The target was a NIPSNAP family containing protein from Actinomycetota.

Target sequence: MIWQLRTYTIKPGEMDGFLDLWRNWVVPARERLGFEIRGGWFDEQDGTFIWLVGHAAPDGWEAIERHYYEEGGRENFPRDPKDFLAQIETRLLSEA

Starting nanobody, numbered sequentially along its chain: EVQLVESGGGLVQAGGSLRLSCVASGINVNFYSAAWYRQPPGNERDWVATIEGGRTTYADSVKGRFTVSRDNAKNTLYLQMNSLEPEDTATYYCWDSDLGIWGQGTLVTVSS

In silico complex, binder last:
Amino acid sequence: MIWQLRTYTIKPGEMDGFLDLWRNWVVPARERLGFEIRGGWFDEQDGTFIWLVGHAAPDGWEAIERHYYEEGGRENFPRDPKDFLAQIETRLLSEA
Amino acid sequence: EVQLVESGGGLVQAGGSLRLSCVASGINVNFYSAAWYRQPPGNERDWVATIEGGRTTYADSVKGRFTVSRDNAKNTLYLQMNSLEPEDTATYYCWDSDLGIWGQGTLVTVSS
Repeated sequence: MIWQLRTYTIKPGEMDGFLDLWRNWVVPARERLGFEIRGGWFDEQDGTFIWLVGHAAPDGWEAIERHYYEEGGRENFPRDPKDFLAQIETRLLSEA
Repeated sequence: EVQLVESGGGLVQAGGSLRLSCVASGINVNFYSAAWYRQPPGNERDWVATIEGGRTTYADSVKGRFTVSRDNAKNTLYLQMNSLEPEDTATYYCWDSDLGIWGQGTLVTVSS
């Protein structure tokens, strides 16, 4: 099981719209492809959103992530998630 | 408006070197999980190299000649290509796994 920590800075005024997109479109699309979501947290004061997403990733994280972006149906989302972001940082993690 | 833009391609003689760059515009990224692919004329896009954190992996055909790296201070992903061969002729694309986007590509032509 490989885990990715995703840390976003959300553009000013965009947090509520982003949370709706994440809950109703991003999370279900990830889960349909076998990803596990372990929380989502935000701080309105500085626009931070943090979440953990995991997958067995039998061919590695890059391969399953590319499959998600190609086959996850993101073209059907009401808005592109990256349009909410001023910054993104990620890290790959192993479970303790 | 969020884009990856490659640069550094061009015409080079066999045995030469080029360094490709990939930068993101419209967003700050750290290129933690990213890759280079190439598409030879008339062929499908082939994997070249991947960087994930501090680890790099390479296709057998480029191992020892190509090096992927990033400069976090400049938010730039690099591909250093040495000992170029005519078979390396292709359009080179960067891929950022964290955003799920491709660059527009930069053409590399290696003449004999």

Every structure and outcome described here reflects how a prediction model saw the interface, and none was measured in a laboratory.

## Variant 1: G100K

The CDR3 substitution G100K was computed to be strongly unfavorable relative to the starting design. Glycine had only grazed target Y69, and with lysine the nanobody could not be placed reliably. The loop may have needed the small size or backbone freedom of glycine, which was retained.

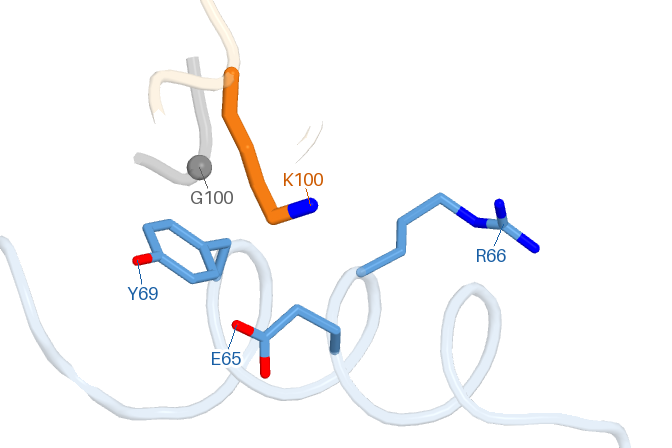
G100K near target E65, R66 and Y69, with the old side chain in gray, the new one in orange and target residues in blue. The close-ups each come from a single predicted structure, whose polar contacts are dashed; the discussion ignores those that don't recur across predictions.

## Variant 2: T50P

T50P, in CDR2, was computed to be roughly neutral and was not kept. Proline gave up the threonine's contact with target E62, and binder Y32 lost its packing against target T90 and L92. A new hydrogen bond from binder W95 to target E62 and a salt bridge from binder D98 to target R6 may have compensated.

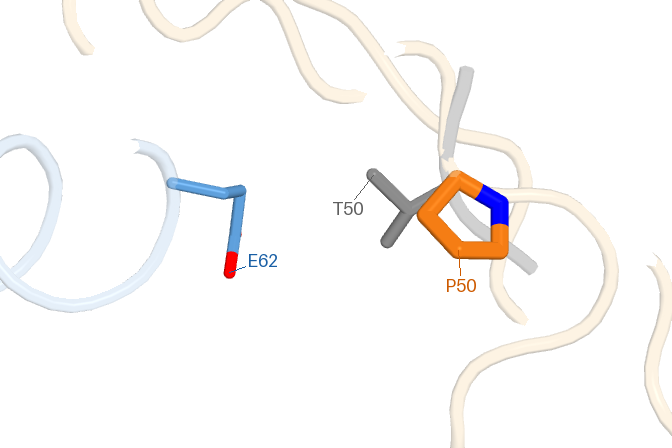
T50P beside target E62.

## Variant 3: N28K

In CDR1, N28K was computed to be favorable and became the running best. Asparagine and lysine alike lay against target Q87 and formed backbone-to-backbone hydrogen bonds with A86 and I88 in the same target strand. Since these contacts were unchanged, they did not explain the gain.

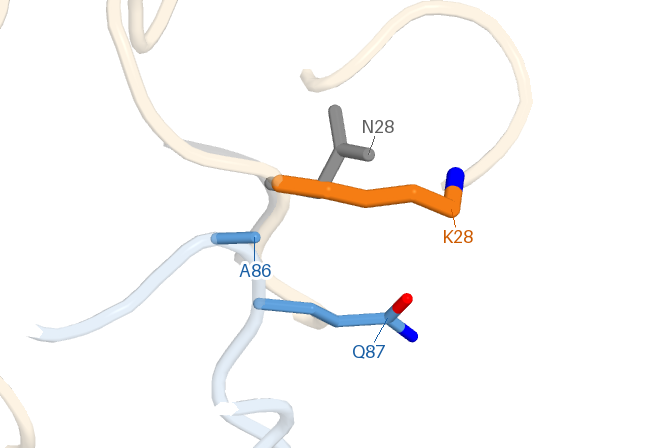
N28K alongside target A86 and Q87.

## Variant 4: Y32E+D98P

Pairing Y32E in CDR1 with D98P in CDR3 gave a favorable computed result, and both were carried forward. Glutamate kept the tyrosine's packing against target T90 and R91 but lost contact with L92. Proline gave up the aspartate's hydrogen bonds to target Q4 and T90, while preserving its backbone bonds to R6 and Y69 and its packing against T90. An acid may suit the neighborhood of target R91, and proline may stiffen the loop, but this variant did not separate their effects.

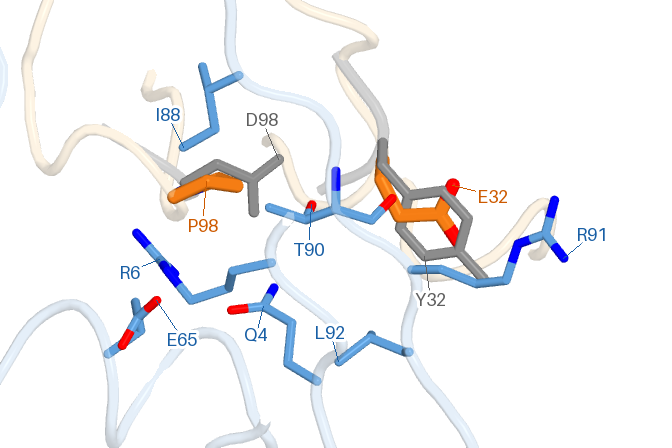
Y32E+D98P among target Q4, R6, T90, R91 and L92.

## Variant 5: A35N

The computed effect of A35N, in CDR1, was negligible, and the running best stood. Alanine had scarcely reached target E62, whereas asparagine formed a hydrogen bond to it. Binder S97 also gained a bond to that glutamate, but binder Y37 lost its own, and the negative charge of binder E52 now lay close by. These changes plausibly cancelled out.

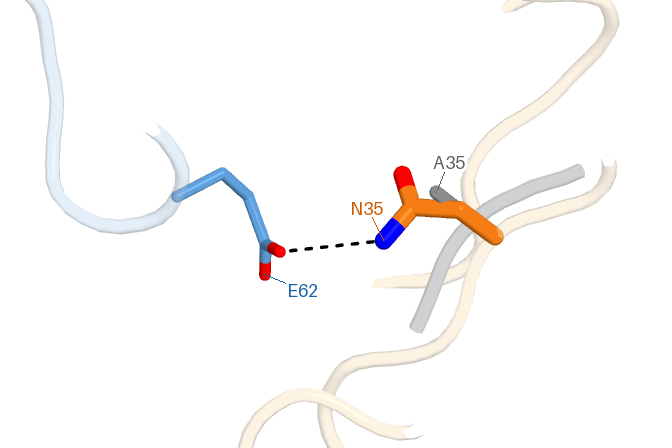
A35N next to target E62.

## Variant 6: K28A+E32Y

K28A+E32Y, both in CDR1, was computed to be highly unfavorable and was discarded. Alanine preserved the lysine's contacts with target A86, Q87 and I88. Tyrosine regained packing against target L92, while binder N30 lost a hydrogen bond to the backbone of target T90. Such modest changes did little to explain so large a decline or to assign it to either substitution.

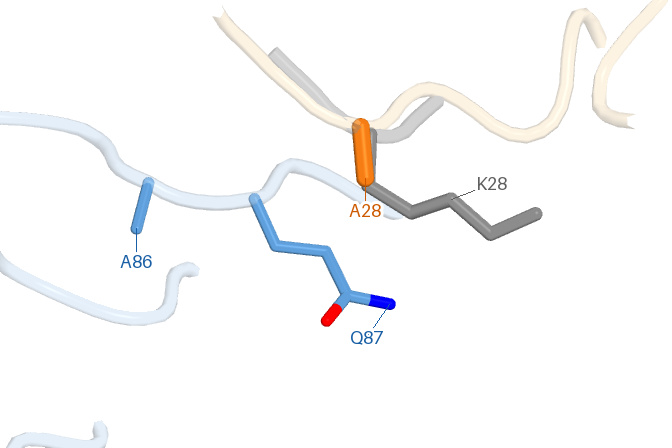
The K28A substitution with target A86 and Q87.

## Variant 7: L99A+I101Y

The CDR3 pair L99A+I101Y was computed to be far less favorable than the running best. Alanine exchanged the leucine's packing against target I88 for a backbone hydrogen bond to K82. Tyrosine rested against target K82, as isoleucine had, and added hydrogen bonds to it and to D80. However, binder V29 left target I88, and binder P98 lost its backbone bonds to target R6 and Y69. The new polar contacts apparently could not make up for these losses.

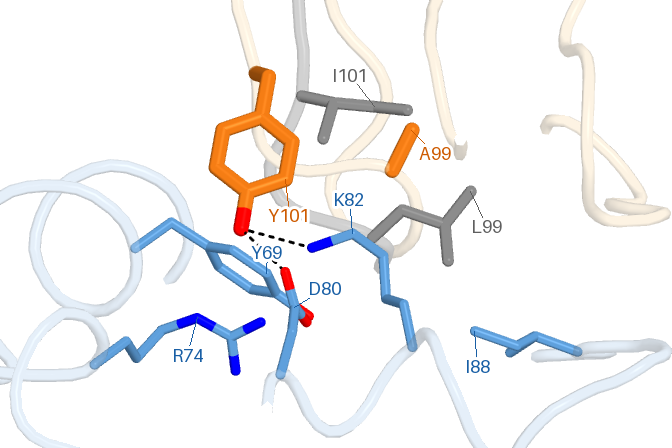
L99A+I101Y with target Y69, D80, K82 and I88.

## Variant 8: A35N+E52L

Combining A35N with the CDR2 substitution E52L was computed to be favorable, and the pair entered the running best. Binder E52 had touched target L92 and bonded to the backbone of target E62. Leucine instead nestled against target W61, E62 and L92. Binder N35 and S97 again bonded to target E62 in place of binder Y37, while binder E32 and S33 gained hydrogen bonds to target T90 and Q4, respectively.

Because A35N alone had been neutral in the same background, the gain probably depended on E52L, alone or in concert with it. Leucine offered a nonpolar surface to target W61 and L92 and removed a negative charge from the vicinity of E62.

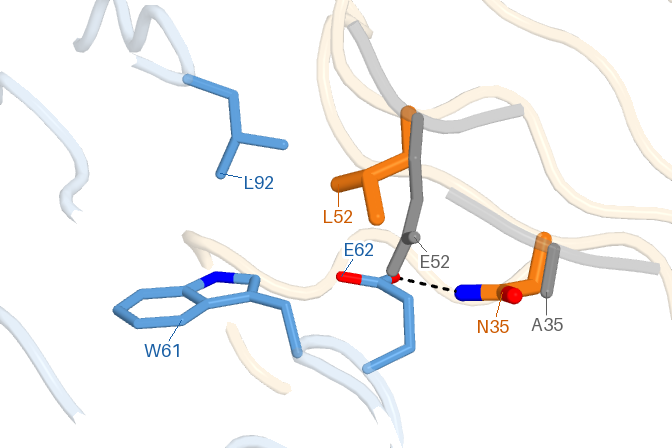
A35N+E52L with target W61, E62 and L92.

## Variant 9: N35L

N35L, in CDR1, was computed to be unfavorable, so asparagine stayed. Leucine still touched target E62 but could not donate a side-chain hydrogen bond, and the bond from binder S97 shifted from target E62 to E65. Binder V29 and I101 also lost contact with target I88 and K82, respectively. A bulky nonpolar group seemed to suit this spot beside a carboxylate less well than an amide or a small alanine.

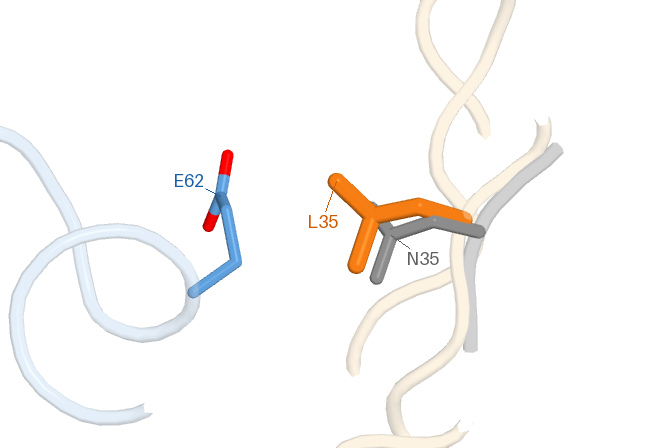
N35L beside target E62.

## Variant 10: I27F+S97T

A large unfavorable change was computed for I27F in CDR1 together with S97T in CDR3, and neither was kept. Phenylalanine added target A86 to the isoleucine's contacts with L85, Q87 and I88. Threonine kept the serine's hydrogen bond to target E62 but not its backbone bond to Y69. Binder V2, V29 and S33 parted from target K82, I88 and Q4, respectively, suggesting that one or both larger side chains displaced their neighbors.

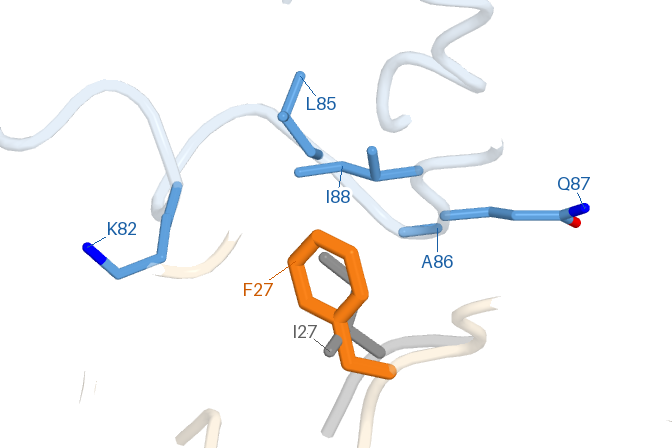
I27F among target K82, L85, A86, Q87 and I88.

## Variant 11: E32Y

On its own, the CDR1 reversion E32Y was computed to be unfavorable, and glutamate was retained. Tyrosine lay across target T90, R91 and L92 but lacked the glutamate's hydrogen bonds to T90 and the L92 backbone. Binder S33 also lost its bond to target Q4, and binder L52 withdrew from target W61 and E62. The decline was smaller than in variant 6, hinting that K28A had contributed there, although the backgrounds differed.

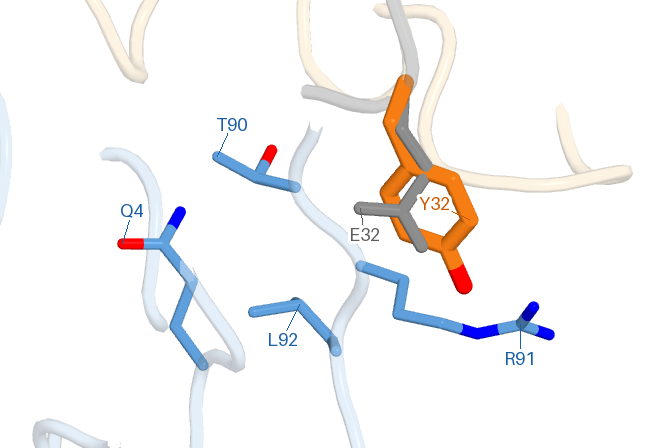
E32Y with target Q4, T90, R91 and L92.

## Variant 12: K28A+W95E

When K28A was joined by W95E in CDR3, the computed outcome was strongly unfavorable, and the variant was set aside. Alanine again preserved the contacts with the target strand. Tryptophan had leaned on the target helix at E65 and R66, whereas glutamate lost this packing and brought a negative charge close to target E62. Reduced burial and repulsion were plausible causes, though a cost from K28A could not be excluded.

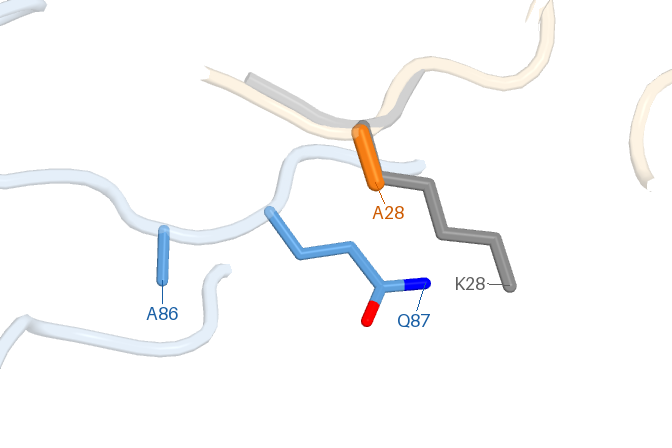
K28A alongside target A86 and Q87.

## Variant 13: K28H+L99W

K28H+L99W, spanning CDR1 and CDR3, was computed to be much less favorable than the running best. Histidine kept the backbone pairing with target I88 but lost that with A86. Tryptophan pressed against target K82, L85 and I88, where leucine had only brushed Y69, K82 and I88. Meanwhile, binder V2 lost contact with target K82, and binder L52 with target E62. Frayed strand pairing, crowding by the indole ring, or both could have been responsible.

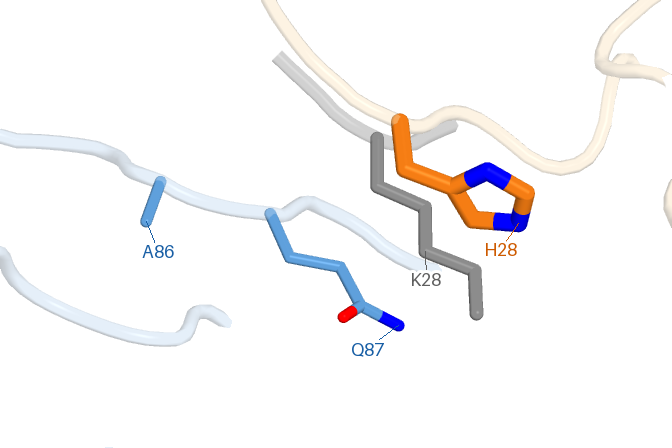
K28H near target A86 and Q87.

## Variant 14: L52R+L99K

Introducing L52R in CDR2 and L99K in CDR3 was computed to be highly unfavorable, and both leucines stayed. No reliable binding arrangement emerged, so the new contacts were unknown. Arginine may have fitted poorly where binder L52 had met target W61, E62 and L92, and lysine may have been repelled by target K82, but neither substitution was tested alone.

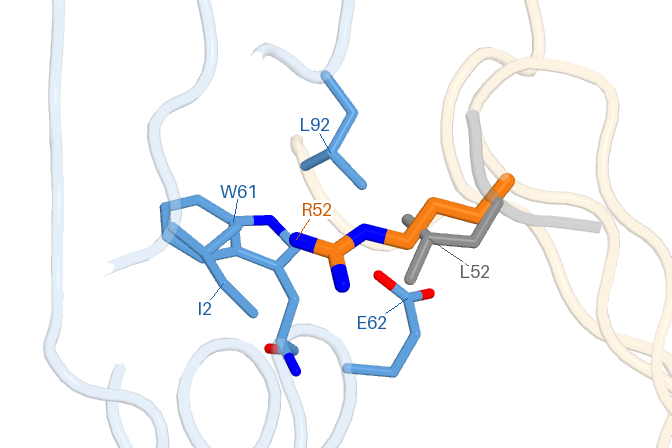
L52R, with the variant laid onto the earlier design's pose, near target I2, W61, E62 and L92.

## Variant 15: S97L+L99F

Within CDR3, S97L+L99F was computed to be unfavorable by a wide margin and was dropped. Binder L97 touched target E62 but lacked the serine's hydrogen bond to it, its contact with E65 and its backbone bond to Y69. Binder N35 and S33 also lost their bonds to target E62 and Q4, respectively. Phenylalanine met target K82 and I88 more fully than binder L99 had, which apparently did not offset the disrupted polar network.

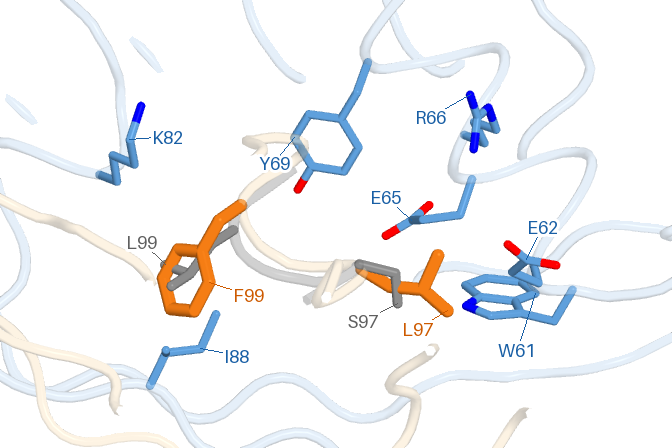
S97L+L99F among target E62, E65, Y69, K82 and I88.

## Variant 16: K28N+N30K

The CDR1 pair K28N+N30K had a strongly unfavorable computed effect and was not adopted. Contacts at binder position 28 were unchanged, although the reversion undid the favorable substitution of variant 3. Binder K30 still lay against target E89, without forming a salt bridge, and lost the asparagine's hydrogen bond to the T90 backbone. Binder E32 lost its bond to target T90 and its contact with R91, and binder V29 left target I88, suggesting a loosened loop.

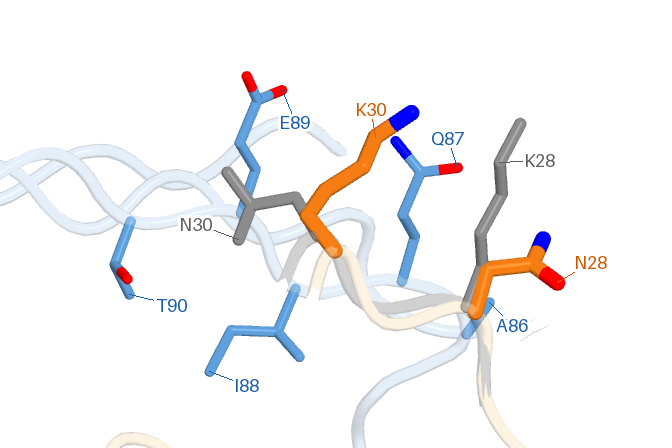
K28N+N30K along target A86, Q87, I88, E89 and T90.

## The resulting design and the target's preferences

The best design overall was variant 8, which carried N28K+Y32E+A35N+E52L+D98P. It was computed to be far more favorable than the starting nanobody, and its interface was predicted with confidence.

Final sequence: EVQLVESGGGLVQAGGSLRLSCVASGIKVNFESANWYRQPPGNERDWVATILGGRTTYADSVKGRFTVSRDNAKNTLYLQMNSLEPEDTATYYCWDSPLGIWGQGTLVTVSS

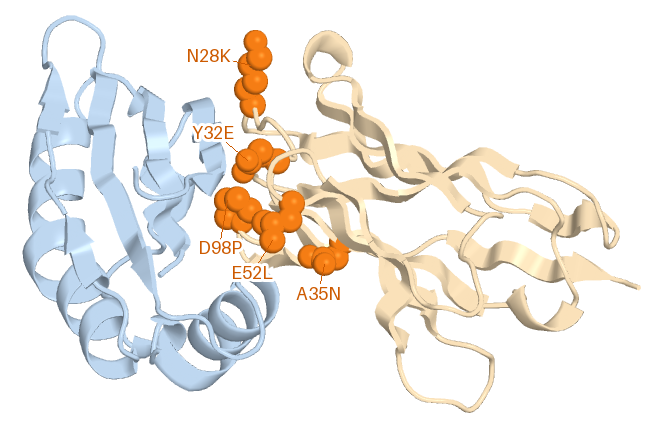
The final complex, with the target in pale blue, the binder in pale orange and the side chains that differ from the start as orange spheres.

Along the target stretch from L85 to L92, the predictions favored a CDR1 that paired its backbone with A86 and I88, flanked by nonpolar binder I27 and V29. Lysine was preferred at binder position 28, for reasons the contacts did not reveal. Binder N30 and E32 supplied hydrogen bonds around target T90, with glutamate preferred to tyrosine, and binder S33 reached target Q4.

At the target helix, the predictions favored compact, neutral hydrogen-bond donors facing E62, as in binder N35 and S97, with leucine at binder position 52 covering target W61 and L92. The aromatic binder residues Y37, W95 and W102 lay against target R66. Binder P98 linked target Y69 with I88 and T90, while binder V2 and I101 offered nonpolar surface to target K82.

The predictions argued most directly against lysine at binder position 100, leucine at 35 and tyrosine at 32. Less certainly, because the evidence came from paired substitutions, they discouraged charge at 52, an acid at 95, lysine at 30, larger side chains at 27, 97 or 101, and each replacement tried for L99. Added local contact tended to be disfavored when the surrounding hydrogen bonds and packing were lost in exchange.